# Sequence changes in a nanobody against the tail terminator

The starting design is a 114-residue nanobody (VHH) that adopts no reliably defined position on its target, the tail terminator. All structures and binding effects described here come from computation rather than measurement.

Target sequence: MPRIVPASVDEWLVPHLRRSLRAEGIDAQVDVVEPPTLDAPLARPLVVVRMDGGAQSSPLTFSCQVGISVLAGARQNDALARRVASLVYAAATDMEIVLASGSPITAVDYGACTTPVGVSDDQDVARRYMTVSYLVVGSW

Starting nanobody: QVQLVETGGGLVQPGGSLRLSCTASGFIYGLGLATWYRQAPGKQRELVAVINPAGDRINYTDSVRGRFTISRDNTKNMVYLQMNSLKPEDTAVYYCNVLLNESWGQGTQVTVSS

The predicted pose of the binder on its target:
């Protein structure tokens, strides 16, 4: 039996989100690391994808929790952040990601996903946070 | 609940070929990750092949690589295992599994005997 390694879901998900937002006319930065300081006002929306852990659910599969932050606009003007976050959530939970080329995702665990909510930020940006949960096949 | 039926097994001489089929029925929206396992008498069940929902992430255990081919037809909820260049050590009951951790079928016996 070959050894099964956990998949790097973010390596697939980041390009998917960037492409999905561009298809909606949104030029966003999509990344796995949030800059320590933001250059507000942001020149474009920032989407940060964080692998929040998971568990091995079988010899071949893992549950995978992903936290996603969307930063845009200003604290008192959150319209863009709300729109971008909704589009990100839709792209990250779209059933077609299971069938997409190269996708390690075998199922979306809709009951464990949380829709975007506003989160306070010390910087003058609007921030929204969501979580998405997947069943993922490991590498072999 | 998904019901699995494996077919296509039989008795074959070394060097021969068989094509196994797995039919899935029940409440599923698609087959998800699909696998073939086998269990020889007195041995633990071992993984043989795996294919993702899209059909483009495929892997095999080393002893069958190059001889066996897993494929799927999502429109028919079918998974296949084409077995070529069969050897006596391939003798086992073969099981498919779809939708991880659901249930197992009865399997299909493959016997390779000179």
């Amino acid at each position: 039996m070959p050894r099964i390694v956990p998949a790097s879901v973010d390596e697939w998900l980041v390009p998917h989100l960037r492409r999905s937002l561009r298809a909606e006319g949104i030029d966003a930065q999509v990344d796995v690391v949030e800059p320590p300081t933001l250059d507000a006002p942001l020149a474009r929306p920032l989407v940060v994808v964080r692998m929040d852990g998971g568990a091995q659910s079988s010899p071949l599969t893992f549950s995978c929790q992903v936290g996603i932050s969307v930063l845009a606009g200003a604290r008192q003007n959150d319209a863009l952040a709300r729109r971008v976050a909704s589009l990100v959530y839709a792209a990250a939970t779209d059933m077609e990601i299971v069938l997409a080329s190269g996708s390690p995702i075998t199922a979306v665990d809709y009951g464990a996903c949380t829709t975007p909510v506003g989160v306070s930020d010390d910087q003058d940006v609007a921030r929204r946070y969501m979580t998405v949960s997947y069943l993922v096949v490991g590498s072999w | 609940q998904v019901q699995l039926v494996e077919t296509g097994g039989g008795l074959v001489q070394p060097g021969g070929s068989l094509r196994l089929s797995c039919t899935a029925s029940g409440f599923i929206y698609g087959l998800g990750l699909a696998t073939w396992y086998r269990q020889a008498p007195g041995k633990q069940r071992e993984l043989v092949a795996v294919i993702n929902p899209a059909g483009d992430r495929i892997n095999y255990t080393d002893s069958v690589r190059g001889r066996f081919t897993i494929s799927r037809d999502n429109t028919k909820n079918m998974v296949y295992l084409q077995m070529n260049s069969l050897k006596p050590e391939d003798t086992a009951v073969y099981y498919c599994n779809v939708l991880l951790n659901e249930s197992w079928g009865q399997g299909t016996q493959v016997t390779v005997s000179s």

Residues are numbered sequentially along each chain, not by an antibody scheme. Each candidate is made by changing the parent, the best nanobody so far.

1. When L99I is introduced into the parent, predicted binding is essentially unchanged. This CDR3 change keeps the side chain's size and hydrophobicity and only moves its branch point. Neither version docks convincingly, and the starting design remains the parent.

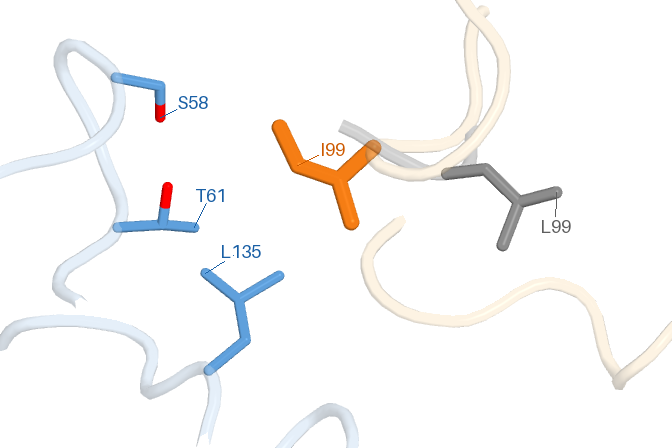
Close-up of L99I, with the old side chain in gray, the new one in orange and target Ser58, Thr61 and Leu135 in blue. The close-ups each come from a single predicted structure, whose polar contacts are dashed; the text follows the consensus of the predictions, so the two can differ.

2. For predicted binding, L33S/D56L/R57S is detrimental. The changes replace a hydrophobic CDR1 residue with a small polar one and remove two charges from CDR2. With no dependable placement before or after, contacts cannot explain the loss, and the set is dropped.

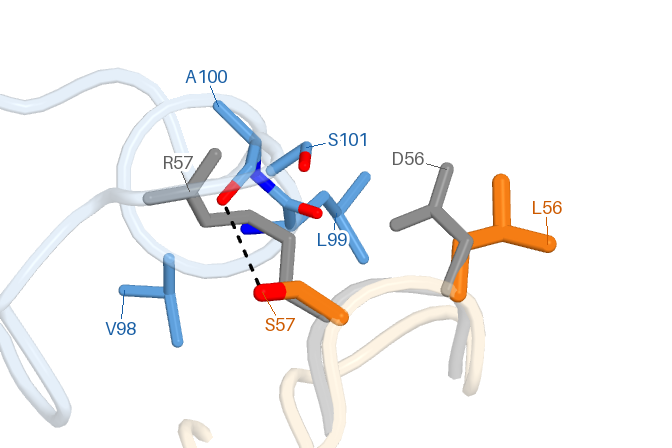
R57S and D56L near target Val98, Leu99, Ala100 and Ser101, with the parent laid onto the candidate's pose.

3. The D56G change compromises predicted affinity and is not kept. Glycine removes an acidic side chain from CDR2 and frees the backbone. Either effect could matter, but the binding mode is too uncertain to say.

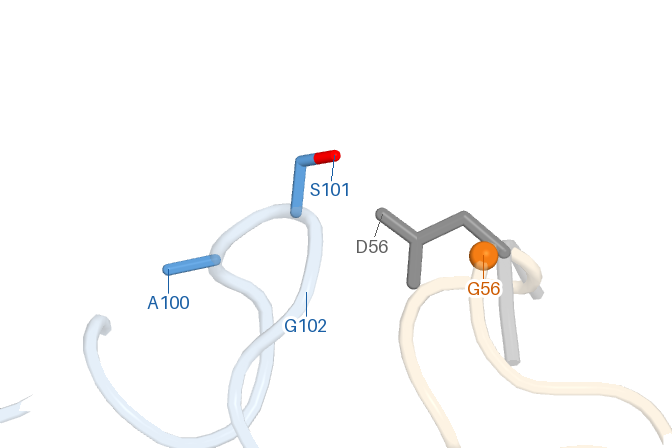
D56G with target Ala100, Ser101 and Gly102.

4. The D56F candidate is predicted to bind more weakly than the parent and is discarded. Its placement is also unresolved. Since both a minimal residue and a large aromatic one fare worse, aspartate itself may be useful here.

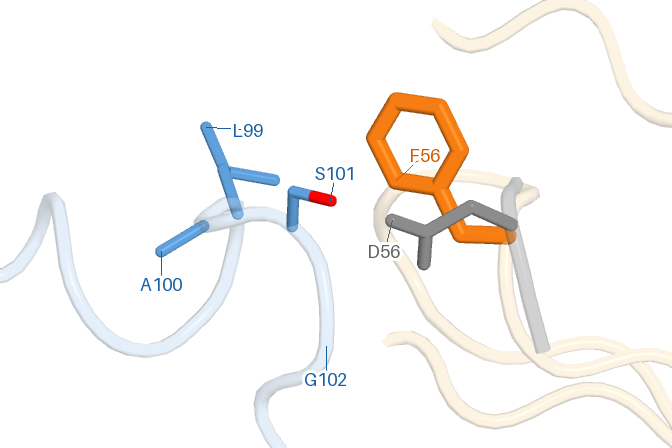
D56F with target Leu99, Ala100, Ser101 and Gly102.

5. When L33F/R57Y/L99I is introduced, predicted binding is greatly improved, and this candidate becomes the parent. The nanobody now occupies a defined site. In CDR1, Phe33 rests against target Pro104, Thr106 and Val137. In CDR2, Tyr57 also meets target Pro104 and hydrogen-bonds to the backbone of target Gly138, while Ile99 of CDR3 contacts target Thr61 and Thr106. Aromatic rings often pack well against proline, which may explain the gain. L99I alone is neutral in candidate 1, but this comparison cannot divide the credit among the three.

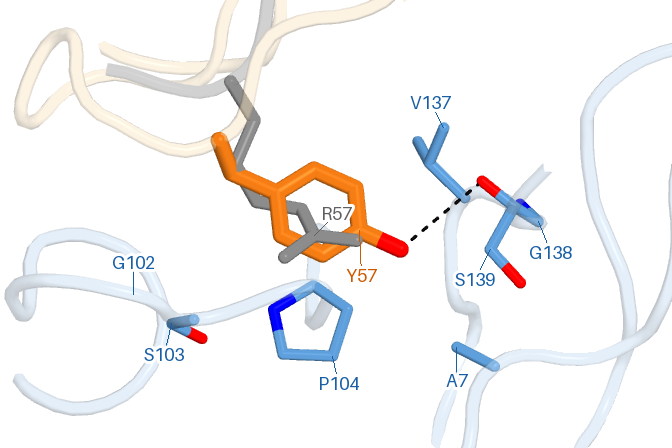
R57Y among target residues including Pro104, Val137 and Gly138.

6. For modelled binding, N59R is beneficial, and it is carried forward. Asn59 of CDR2 lies against target Trp140 and hydrogen-bonds to both its backbone and its side chain. Arginine keeps the packing and the backbone bond, and exchanges the other bond for one to target Ser139. Its length and multiple donors probably help it span the two loop residues.

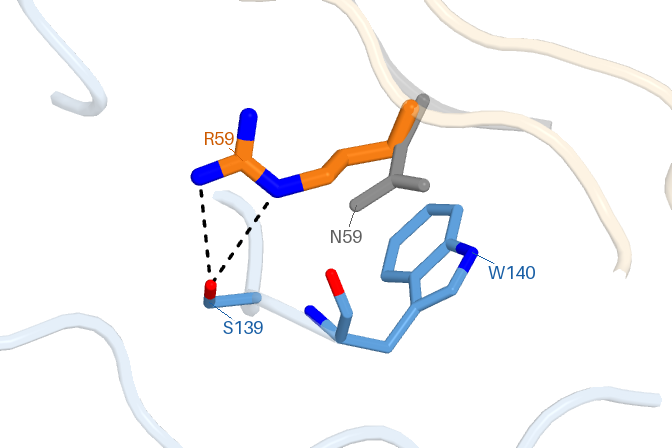
N59R with target Ser139 and Trp140.

7. The Y57K/I99V/L100Y combination severely compromises predicted affinity and is rejected. In the parent, Tyr57 engages target Gly102, Pro104 and Gly138, Ile99 contacts target Leu60, Thr61 and Val137, and Leu100 of CDR3 meets target Leu135. The candidate no longer docks reliably. Losing a ring, shortening one aliphatic side chain and enlarging another could each disturb this largely nonpolar fit.

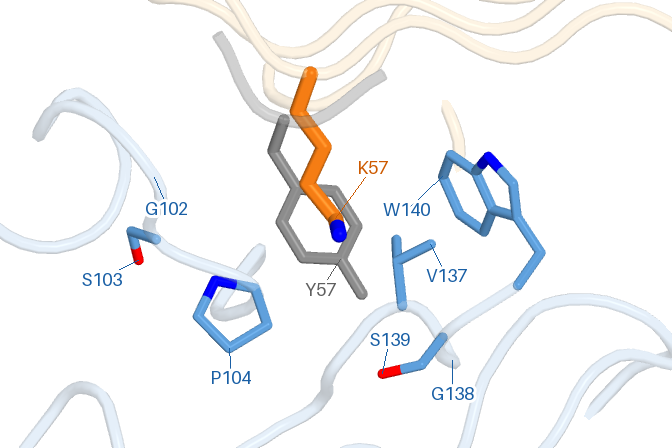
Y57K with target Gly102 to Pro104 and Val137 to Trp140.

8. The T35M/A54G/R59Q candidate is predicted to bind far more weakly than the parent, which is retained. In the parent, Thr35 of CDR1 only grazes target Leu60, Ala54 of CDR2 skims target Leu99 to Ser101, and Arg59 bonds to target Ser139 and Trp140. After the changes, no clear binding mode remains. Loss of the arginine is a plausible cause, but so are methionine's bulk and glycine's flexibility.

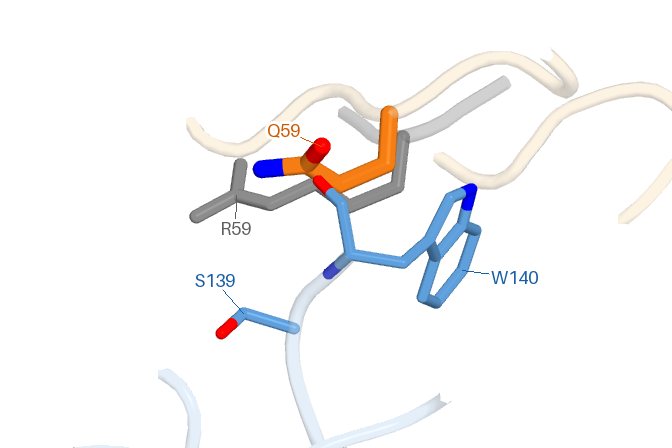
R59Q with target Ser139 and Trp140.

9. When R59Y is introduced, computed binding is weakened, so arginine stays. Tyrosine packs against target Ile4 and Trp140 but makes neither of arginine's hydrogen bonds. The neighboring framework residue, Tyr60, also loses the bond from its backbone to target Trp140. Added packing apparently does not compensate for these polar contacts.

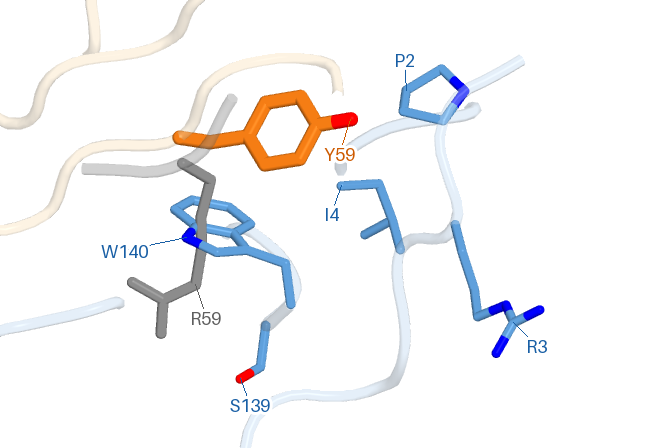
R59Y with target Pro2 to Ile4, Ser139 and Trp140.

10. For predicted binding, Y29W is neutral, and it is not adopted. Neither ring at this CDR1 position makes a lasting contact with the target, which probably explains the tolerance. Nanobody Val50 loses contact with target Leu60, without evident cost.

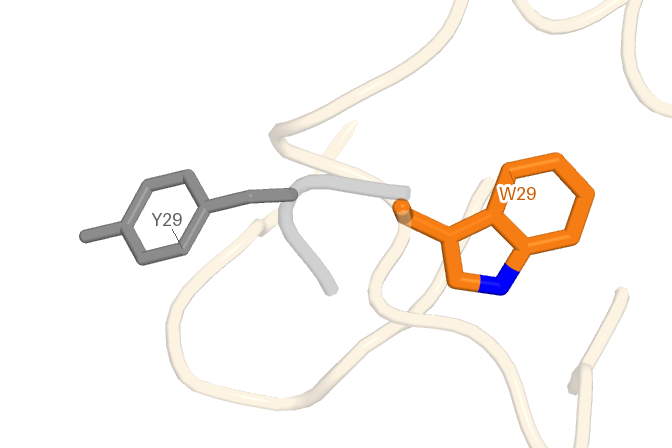
Y29W with the parent laid onto the candidate's pose and no target residue near enough to draw.

11. The G32N change boosts predicted affinity and enters the parent. Gly32 of CDR1 has no persistent target contact, whereas asparagine sits against target Thr106 and hydrogen-bonds to its backbone and side chain. An amide can both donate and accept hydrogen bonds, which likely suits this hydroxyl-bearing strand residue. Nanobody Pro53 also gains contact with target Val98.

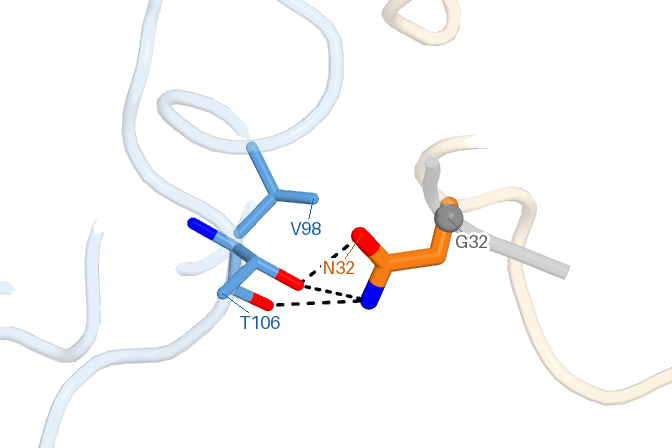
G32N with target Val98 and Thr106.

12. The D56Y candidate is expected to bind far more weakly than the parent and is set aside. Nanobody Asp56 lies against target Ser101, hydrogen-bonding to it and to the backbone of target Gly102. With tyrosine, the nanobody has no settled position. A compact carboxylate seems to fit this loop's donors in a way that a bulky ring cannot.

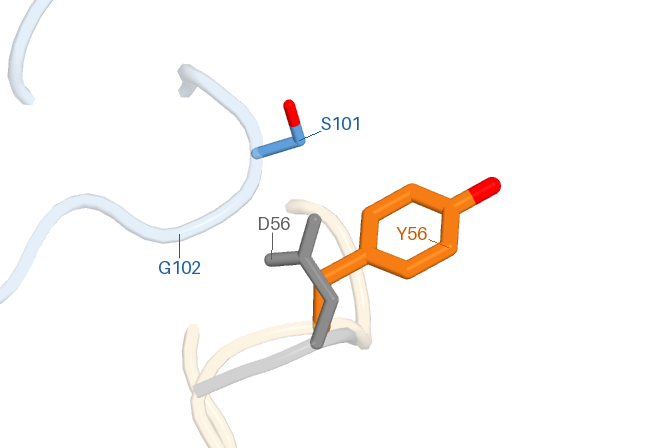
D56Y with target Ser101 and Gly102.

13. When D56Q is introduced, predicted binding is greatly weakened, and aspartate is retained. Glutamine still touches target Ser101, but both hydrogen bonds disappear, as does the contact of nanobody Pro53 with target Val98. Polarity alone thus appears insufficient. A need for aspartate's short reach, its charge or both would fit every replacement tried here.

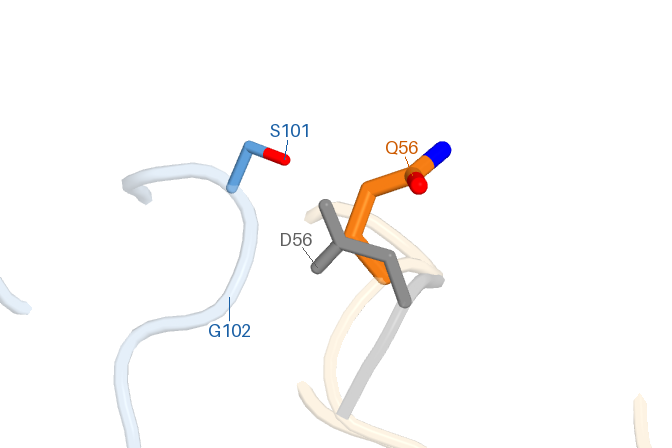
D56Q with target Ser101 and Gly102.

14. For modelled binding, F33L is strongly detrimental, and the parent stands. Leucine preserves contact with target Thr106 and Val137 but not with target Pro104. Nanobody Asn32 also loses a hydrogen bond to target Thr106, and nanobody Val50 parts from target Leu60. This reversion isolates one change from candidate 5 and suggests that the ring both covers the proline and steadies other contacts.

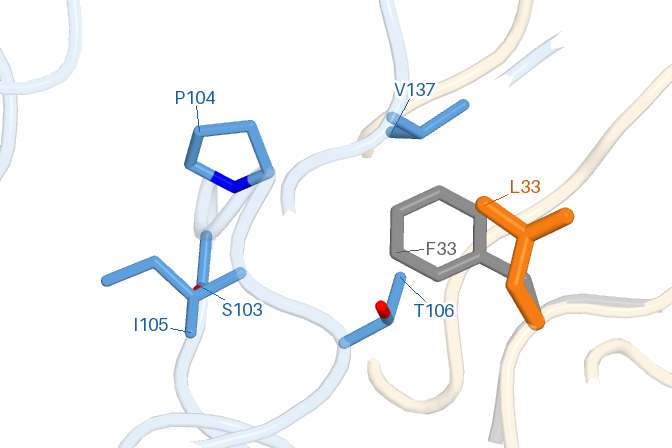
F33L with target Ser103 to Thr106 and Val137.

15. The Y57G change sharply compromises predicted affinity and is not kept. Glycine gives up both the packing against target Pro104 and the bond to the backbone of target Gly138. Nanobody Asn32, Asn52 and Pro53 each lose a contact, with target Thr106, Ser103 and Val98 respectively, although nanobody Leu31 gains one with target Leu99. The tyrosine therefore seems to help seat the wider interface.

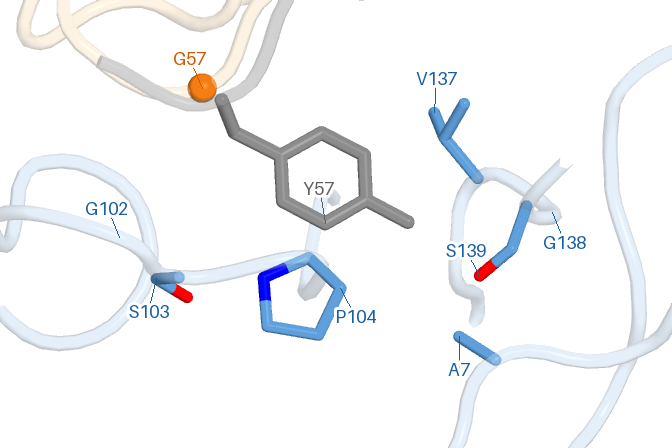
Y57G among target residues including Ser103, Pro104 and Gly138.

16. The F33L/Y57R/R59N candidate is predicted to bind far more weakly than the parent and is discarded. Restoring these three starting residues removes both rings from target Pro104 and the arginine from target Ser139 and Trp140, and docking becomes uncertain again. Nanobody Asn32 and Ile99 remain but apparently cannot hold the site without them.

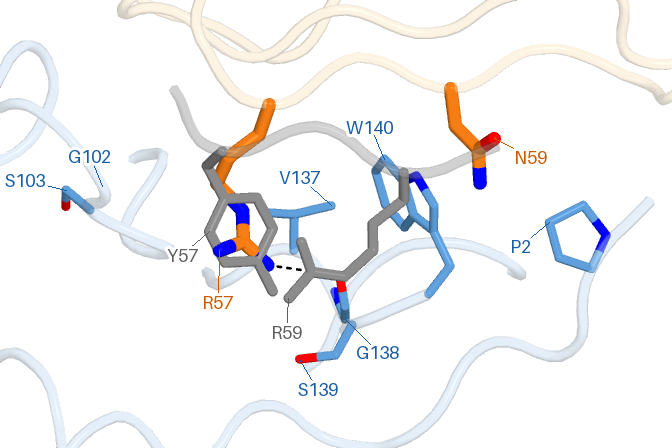
Y57R and R59N among target residues including Gly102, Ser103 and Val137 to Trp140.

The best design overall is candidate 11, which carries G32N/L33F/R57Y/N59R/L99I. It is predicted to bind far better than the starting design, although confidence in its modelled interface is only moderate.

Final nanobody: QVQLVETGGGLVQPGGSLRLSCTASGFIYGLNFATWYRQAPGKQRELVAVINPAGDYIRYTDSVRGRFTISRDNTKNMVYLQMNSLKPEDTAVYYCNVILNESWGQGTQVTVSS

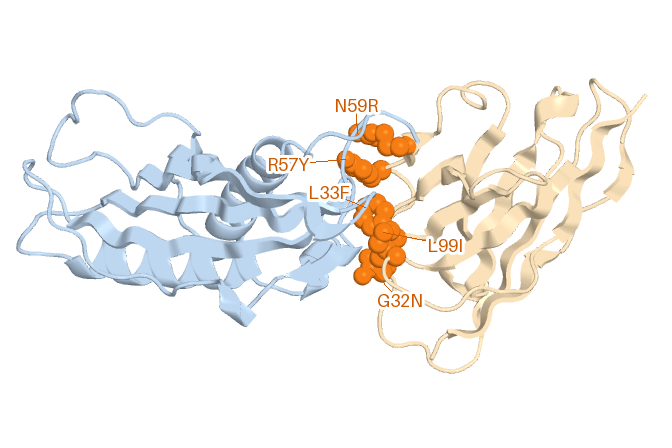
The final complex, with the target in pale blue, the nanobody in pale orange and side chains that differ from the start as orange spheres.

Against this target, the predictions favor a pair of aromatic rings supported by specific hydrogen bonds. Nanobody Phe33 and Tyr57 both cover target Pro104, and replacing either with the smaller residue tested is very costly. Around them, the preferred nanobody residues are a short acid, Asp56, for target Ser101 and Gly102; an amide, Asn32, for target Thr106; and a long donor, Arg59, for target Ser139 and Trp140.

Aliphatic side chains complete the modelled interface, though their individual importance is not established. Nanobody Leu47 and Val50 lie against target Leu60 and Trp140, nanobody Ile99 against target Leu60, Thr61 and Val137, and nanobody Leu100 against target Leu135. The predictions argue against removing the nanobody's rings at 33 and 57, replacing its Asp56 even with polar glutamine, or trading the hydrogen bonds at 59 for aromatic packing. A larger ring at nanobody position 29, outside the contact surface, brings no predicted benefit.